The target is the addiction module toxin RelE from the Parcubacteria group.

Target sequence: MQEWQVEFTGEAENGLAKFGRPIRRRIIDRLDWLAKNFNDATPLPLGGDWKGFFKLRIGNWRALYKIEFQRRIITVHYIDIRDKIYRRRK

Starting nanobody, numbered sequentially along the chain: QVQLQESGGGLVQAGGSLRLSCAASGTISSNFFMGWYRQAPGKEREFVATIFGETVTMYADSVKGRFTISRDNAKNTVYLQMNSLKPEDTAVYYCAVNSFSGGPRKPRLLYWGQGTQVTVSS

All structures and binding outcomes here come from computer prediction, and none has been measured in the laboratory.

We begin with two substitutions in the binder, I51V in CDR2 and P104S in CDR3. Ile51 has no steady contact with the target, and Pro104 only grazes the target's Leu16. The pair ranks worse, so the starting design remains our template, the best design so far. Neither new residue holds a contact, and the pose shifts. The binder's Phe52 and Thr57 reach the target's Phe8, but its Arg105 loses a salt bridge to Glu13. Either substitution could have reshaped a loop.

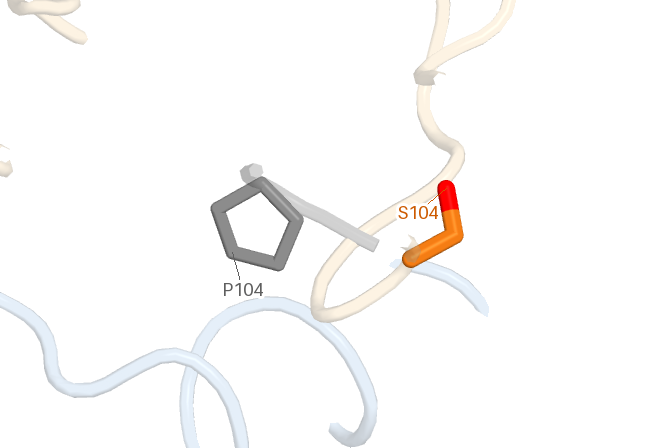
P104S, with the old binder laid onto the new pose; close-ups show old side chains in gray, new ones in orange and target residues in blue, though none is near enough here. Dashes in these pictures mark polar contacts in a single prediction; a bond that most other predictions lack is treated as absent in the text.

Next is M58L, in CDR2, where the methionine lies against the target's Phe8 and Glu13. This comes out behind in the prediction. Leucine reaches the same residues, so the contacts alone don't explain the result.

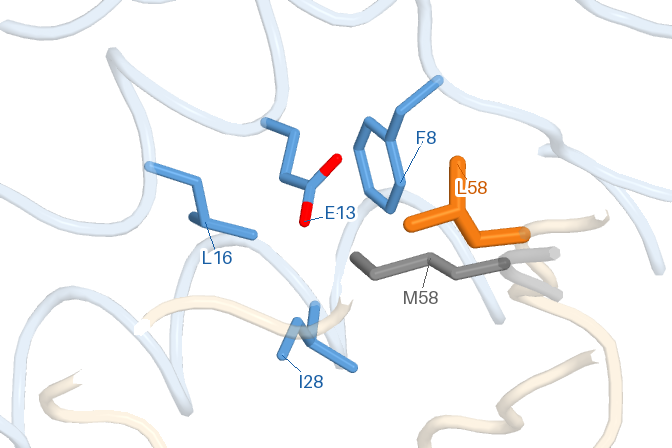
M58L beside the target's Phe8, Glu13, Leu16 and Ile28.

Now take F100D and K106Q, both in CDR3. Phe100 has a backbone hydrogen bond with the target's Arg24, while Lys106 makes no lasting contact. Together they are expected to enhance affinity, and this design becomes the template. Asp100 only brushes Arg24, and Gln106 stays clear. Both substitutions make the loop less positive, which may suit a target helix carrying Arg21, Arg24 and Arg25, but we can't divide the credit.

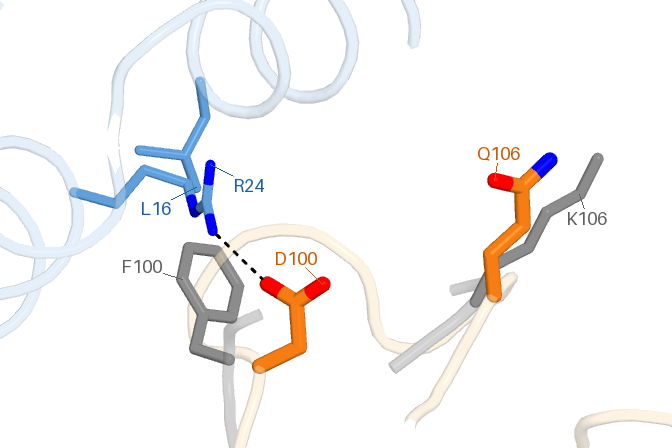
F100D and K106Q, with the target's Leu16 and Arg24.

V56I adds one carbon to a CDR2 valine nestled among the target's Val6, Phe8, Ile28, Leu31 and Asp32. The substitution is expected to hurt. Isoleucine keeps most of those neighbors but loses Ile28, while the binder's Asn31 picks up Arg25. This largely hydrophobic pocket seems to have little room to spare.

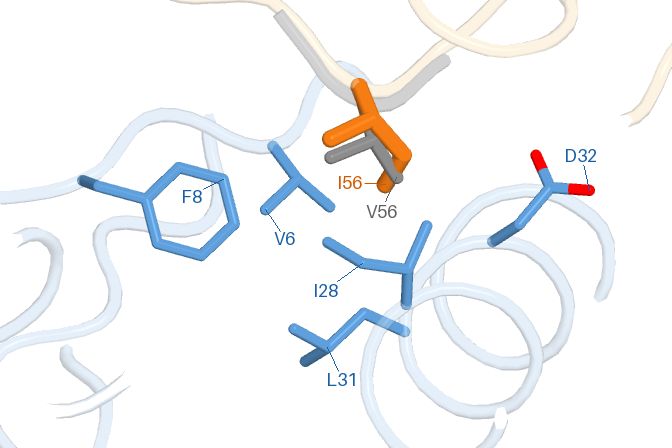
V56I among the target's Val6, Phe8, Ile28, Leu31 and Asp32.

With D100S we return to the aspartate that sits lightly against the target's Arg24. The variant ranks worse than the template. Serine makes the same glancing contact, and the binder's Asn31 again meets Arg25. The likely cost is the negative charge, which can attract nearby arginines even without a close pairing.

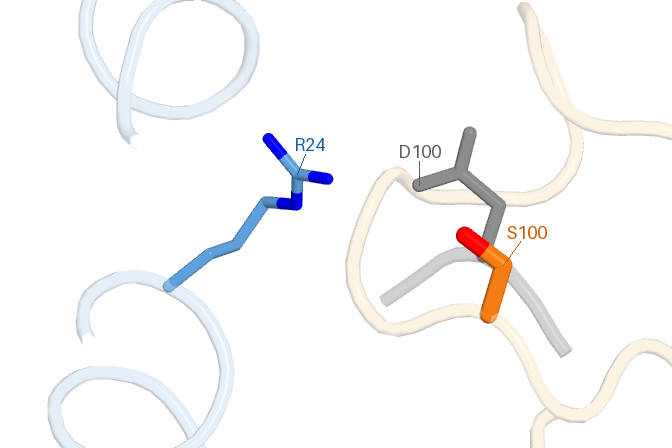
D100S next to the target's Arg24.

D100V puts a hydrophobic side chain in place of that same aspartate near Arg24. In the prediction, it falls behind. Valine rests on the target's Arg25 and Ile28, and the binder's Ser101 and Phe52 gain contacts too. Extra packing apparently doesn't make up for the charge, which fits what we saw with serine.

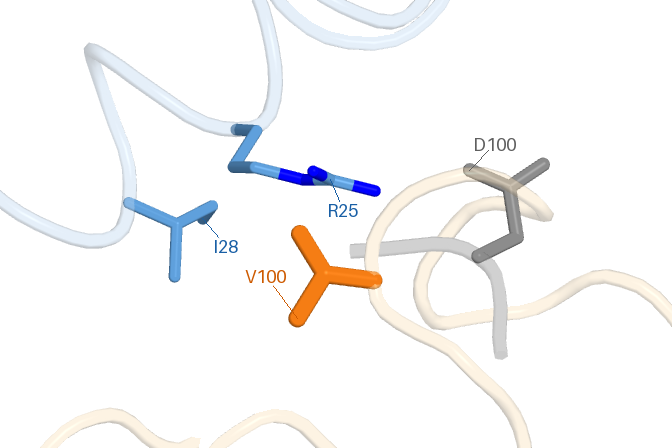
D100V with the target's Arg25 and Ile28, the old binder laid onto the new pose.

Back in CDR2, we have T55D. Thr55 pairs backbone to backbone with the target's Val6, hydrogen-bonds to Asp32 and leans on Ala35. The variant ranks far worse, and it can't be placed on the target with confidence. Plausibly, a carboxylate where the hydroxyl used to be repels Asp32.

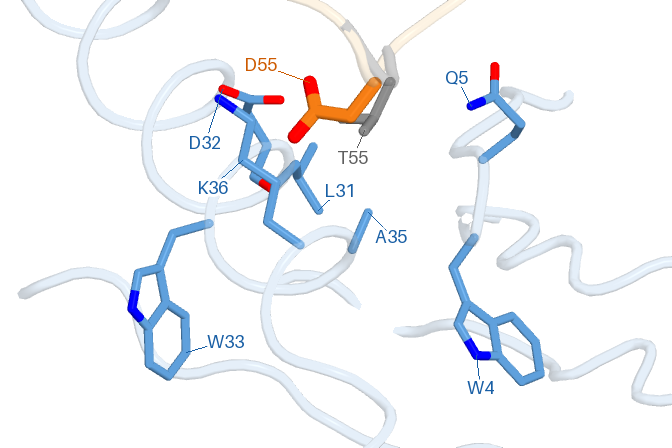
T55D laid onto the earlier design's pose, near target residues including Trp4, Gln5, Asp32 and Ala35.

V56M brings a longer, flexible side chain to the valine's pocket between the target's Val6, Phe8, Ile28, Leu31 and Asp32. It is expected to reduce affinity sharply. No reliable pose emerges. Taken with isoleucine, this suggests that being hydrophobic isn't enough here, and that the side chain must also be compact.

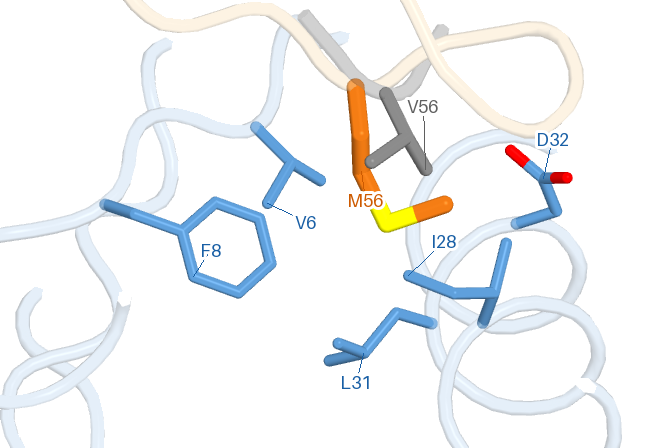
V56M with the target's Val6, Phe8, Ile28, Leu31 and Asp32.

The following trial combines E54G and T57I in CDR2 with S101W in CDR3. Glu54 has a backbone hydrogen bond with the target's Gln5, but sits near the like-charged Glu3. Thr57 bonds to the backbone of Val6 through both its own backbone and its hydroxyl, and Ser101 skims Arg21 and Arg24. The combination comes out ahead in the prediction and takes over as the template.

Gly54 removes the charge near Glu3. Ile57 keeps the backbone pairing and rests on Gln5, while Trp101 covers the target's Glu13, Leu16 and Ala17 and makes a backbone hydrogen bond with Arg24. The binder's Gly53 and Thr55 also reach Lys36, although Val56 loses Val6 and Arg105 loses its salt bridge. Less repulsion and more buried surface could both contribute, but no substitution is tested alone.

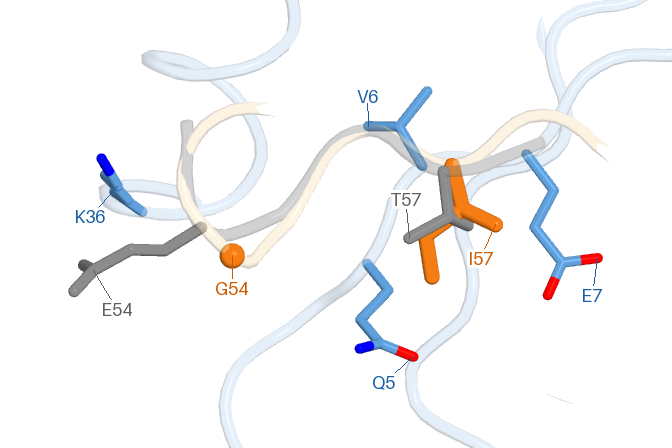
T57I and E54G alongside the target's Gln5, Val6, Glu7 and Lys36.

Consider F52D with I57G, both in CDR2. In this template, Phe52 lies across the target's Arg25, Ile28 and Asp32, and Ile57 sits on Gln5 while pairing with Val6. The result ranks far worse, with no trustworthy pose. Aspartate would bring a negative charge near Asp32, and glycine may loosen the paired strand. Either could be enough.

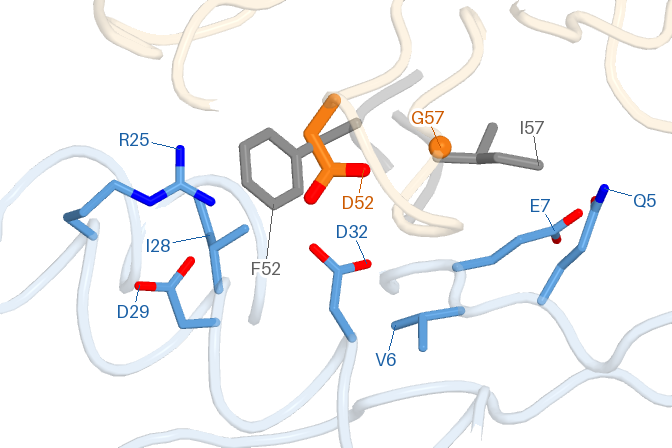
F52D and I57G, with target residues including Gln5, Val6, Arg25, Ile28 and Asp32.

F52G removes that same ring from Arg25, Ile28 and Asp32, and it comes with S99D, at a CDR3 serine just within reach of the target's Arg21 and Arg25. The prediction puts this pair far behind. Gly52 hardly meets Asp32, Asp99 gains a backbone hydrogen bond with Arg25, and the binder's framework Lys64 loses its bond to the backbone of Phe8. Lost aromatic packing is a reasonable suspect, though Asp99 may share the blame.

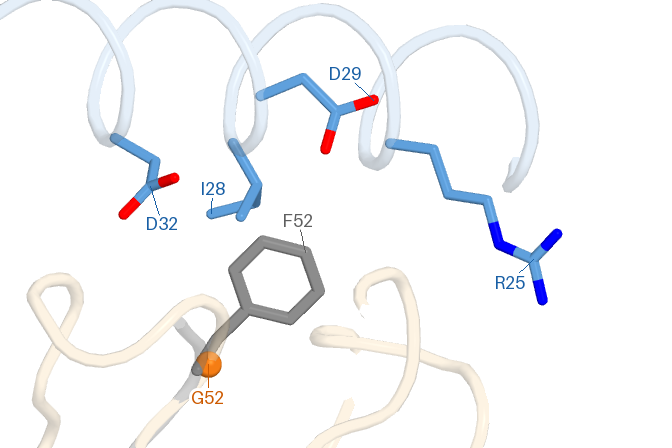
F52G facing the target's Arg25, Ile28, Asp29 and Asp32.

We move to CDR1 for F33N, where the phenylalanine rests on the target's Ile28. This substitution is expected to help, and we carry it forward in the template. Asn33 itself has no steady contact, but its neighbors rearrange. The binder's Val56 now packs against Val6 and Ile28, and Thr55 adds a backbone hydrogen bond with Asp32. In exchange, Phe52 gives up Arg25 and Asp32, and Asp100 loses a salt bridge it had formed with Arg21. Removing the ring may let CDR2 settle more snugly into the pocket.

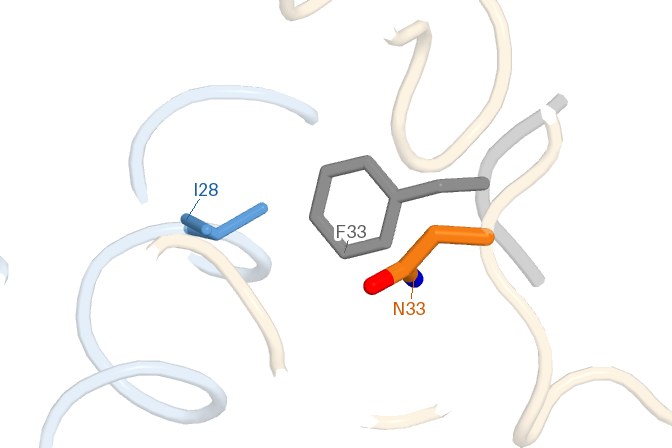
F33N near the target's Ile28.

Now F52D, T55V and S99D arrive together. Phe52 sits on the target's Ile28, Thr55 bonds to Val6 and Asp32 and touches Ala35 and Lys36, and Ser99 has a backbone hydrogen bond with Arg21. A large drop in affinity is expected, and the pose is uncertain. Valine has threonine's shape but no hydroxyl to offer Asp32. With the ring also gone and two charges added, we can't single out a cause.

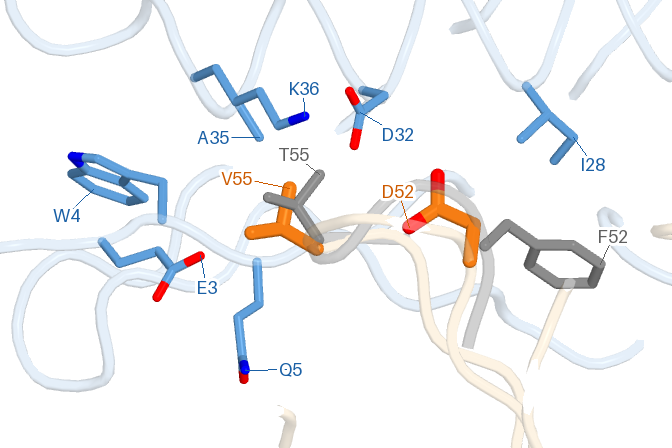
T55V and F52D, with target residues including Ile28, Asp32, Ala35 and Lys36.

Another pair is F52A and D100N. Phe52 covers the target's Ile28, and in this template Asp100 holds Arg24 through a salt bridge and a backbone hydrogen bond. The variant ranks far worse. Alanine only grazes Ile28 and Asp32, and the neutral Asn100 turns to Arg21. The binder's Trp101 loses a contact with Arg25, and Lys64 replaces Arg105 as the partner of Glu13. Losing both the ring and the charge probably explains this, in unknown proportions.

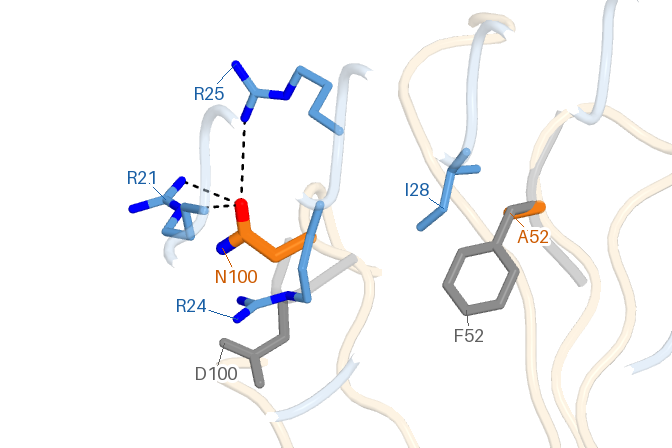
D100N and F52A, with the target's Arg21, Arg24, Arg25 and Ile28.

Then come N31D in CDR1 and G53Y and V56T in CDR2. Asn31 hydrogen-bonds to the target's Arg25, the backbone of Gly53 bonds to Lys36, and Val56 fills the pocket by Phe8 and Leu31. These come out far behind in the prediction, without a dependable pose. Threonine would bury a hydroxyl among hydrophobic residues, and tyrosine might crowd the turn, but their effects can't be separated from each other or from that of Asp31.

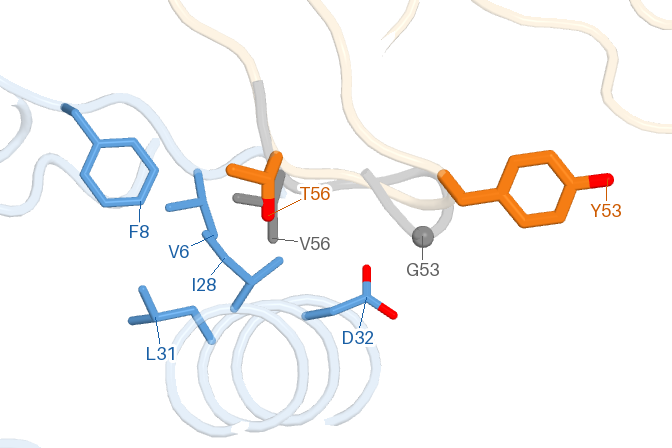
V56T and G53Y, with the target's Val6, Phe8, Ile28, Leu31 and Asp32.

R105S changes a CDR3 arginine that, in the current template, again forms a salt bridge with the target's Glu13. It is expected to hurt considerably. Serine makes no lasting contact, and although the binder's Lys64 takes up Glu13, Thr55, Asp100 and Trp101 each lose an interaction. An earlier template improved while losing this bridge, so the arginine may also matter for holding the loop in position.

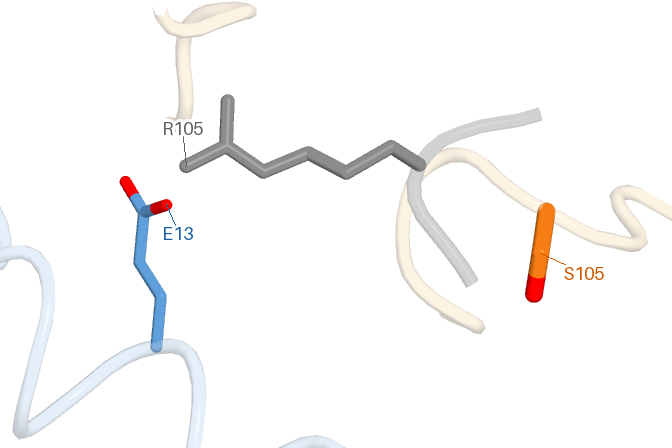
R105S and the target's Glu13.

G103L adds a side chain to a CDR3 glycine that lightly touches the target's Ala17 and Arg24. Predicted affinity goes down. Leucine packs against both residues, but the binder's Asp100 loses its backbone hydrogen bond with Arg24. The added bulk may push the loop out of place.

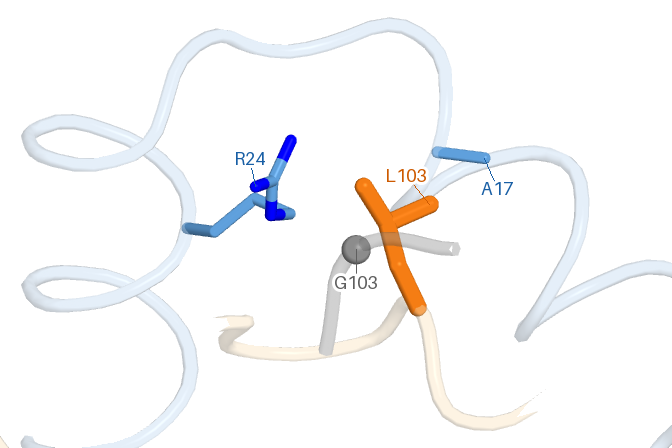
G103L with the target's Ala17 and Arg24.

S30E in CDR1 is paired with G102T in CDR3. Ser30 brushes the target's Arg25, and Gly102 passes close to Leu16, Ala17, Arg24 and Ile28. This design ranks far worse. Neither new residue keeps a contact, the binder's Asp100 and Trp101 loosen their hold on Arg24, and its Arg108 ends up near the like-charged Arg21. The loop may need glycine's small size or flexibility, though Glu30 could also contribute.

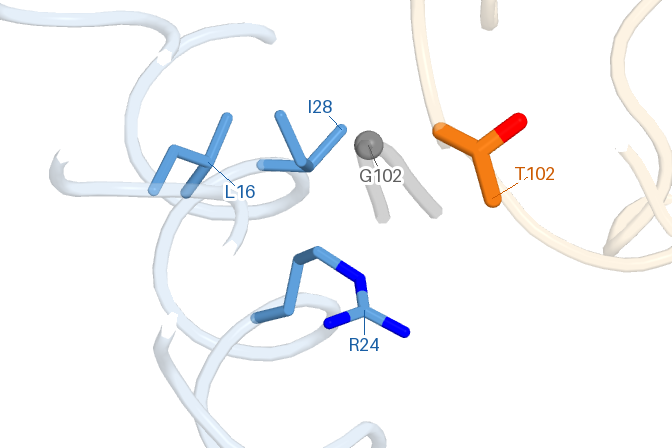
G102T with the target's Leu16, Arg24 and Ile28.

The best design overall is therefore the template established by F33N, which also carries E54G, T57I, F100D, S101W and K106Q. It ranks far better than the starting nanobody, and its interface is predicted with confidence.

Final sequence: QVQLQESGGGLVQAGGSLRLSCAASGTISSNFNMGWYRQAPGKEREFVATIFGGTVIMYADSVKGRFTISRDNAKNTVYLQMNSLKPEDTAVYYCAVNSDWGGPRQPRLLYWGQGTQVTVSS

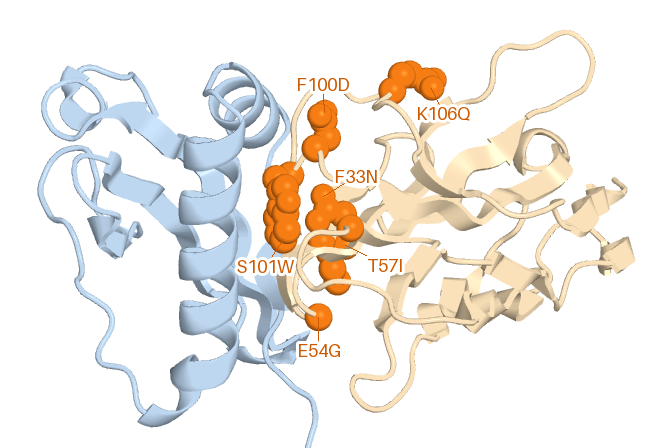
The final complex, with the target in pale blue, the binder in pale orange and side chains that differ from the start as orange spheres.

So what does this target want? The predictions favor a CDR2 that pairs its backbone with the target's Val6 through positions 55 and 57. They favor threonine at 55, offering a hydroxyl to Asp32, and a compact valine at 56 in the pocket around Phe8, Ile28 and Leu31, with methionine at 58 against Phe8 and Glu13. Asparagine is preferred to phenylalanine at 33. Phenylalanine at 52, on Ile28, looks worth keeping, although it is only ever replaced alongside other substitutions.

In CDR3, the predictions favor a negative charge at 100 facing the target's arginines, and arginine at 105 facing Glu13. The best design also has Trp101, which now lies across Arg21, Arg24, Arg25 and Ile28, and Gly54 in CDR2 in place of an acid near Glu3, both supported only in combination. What the predictions disfavor is an acid at 55 beside Asp32, a larger side chain at 56, and bulk at Gly103 and possibly Gly102, even when that bulk brings new contacts.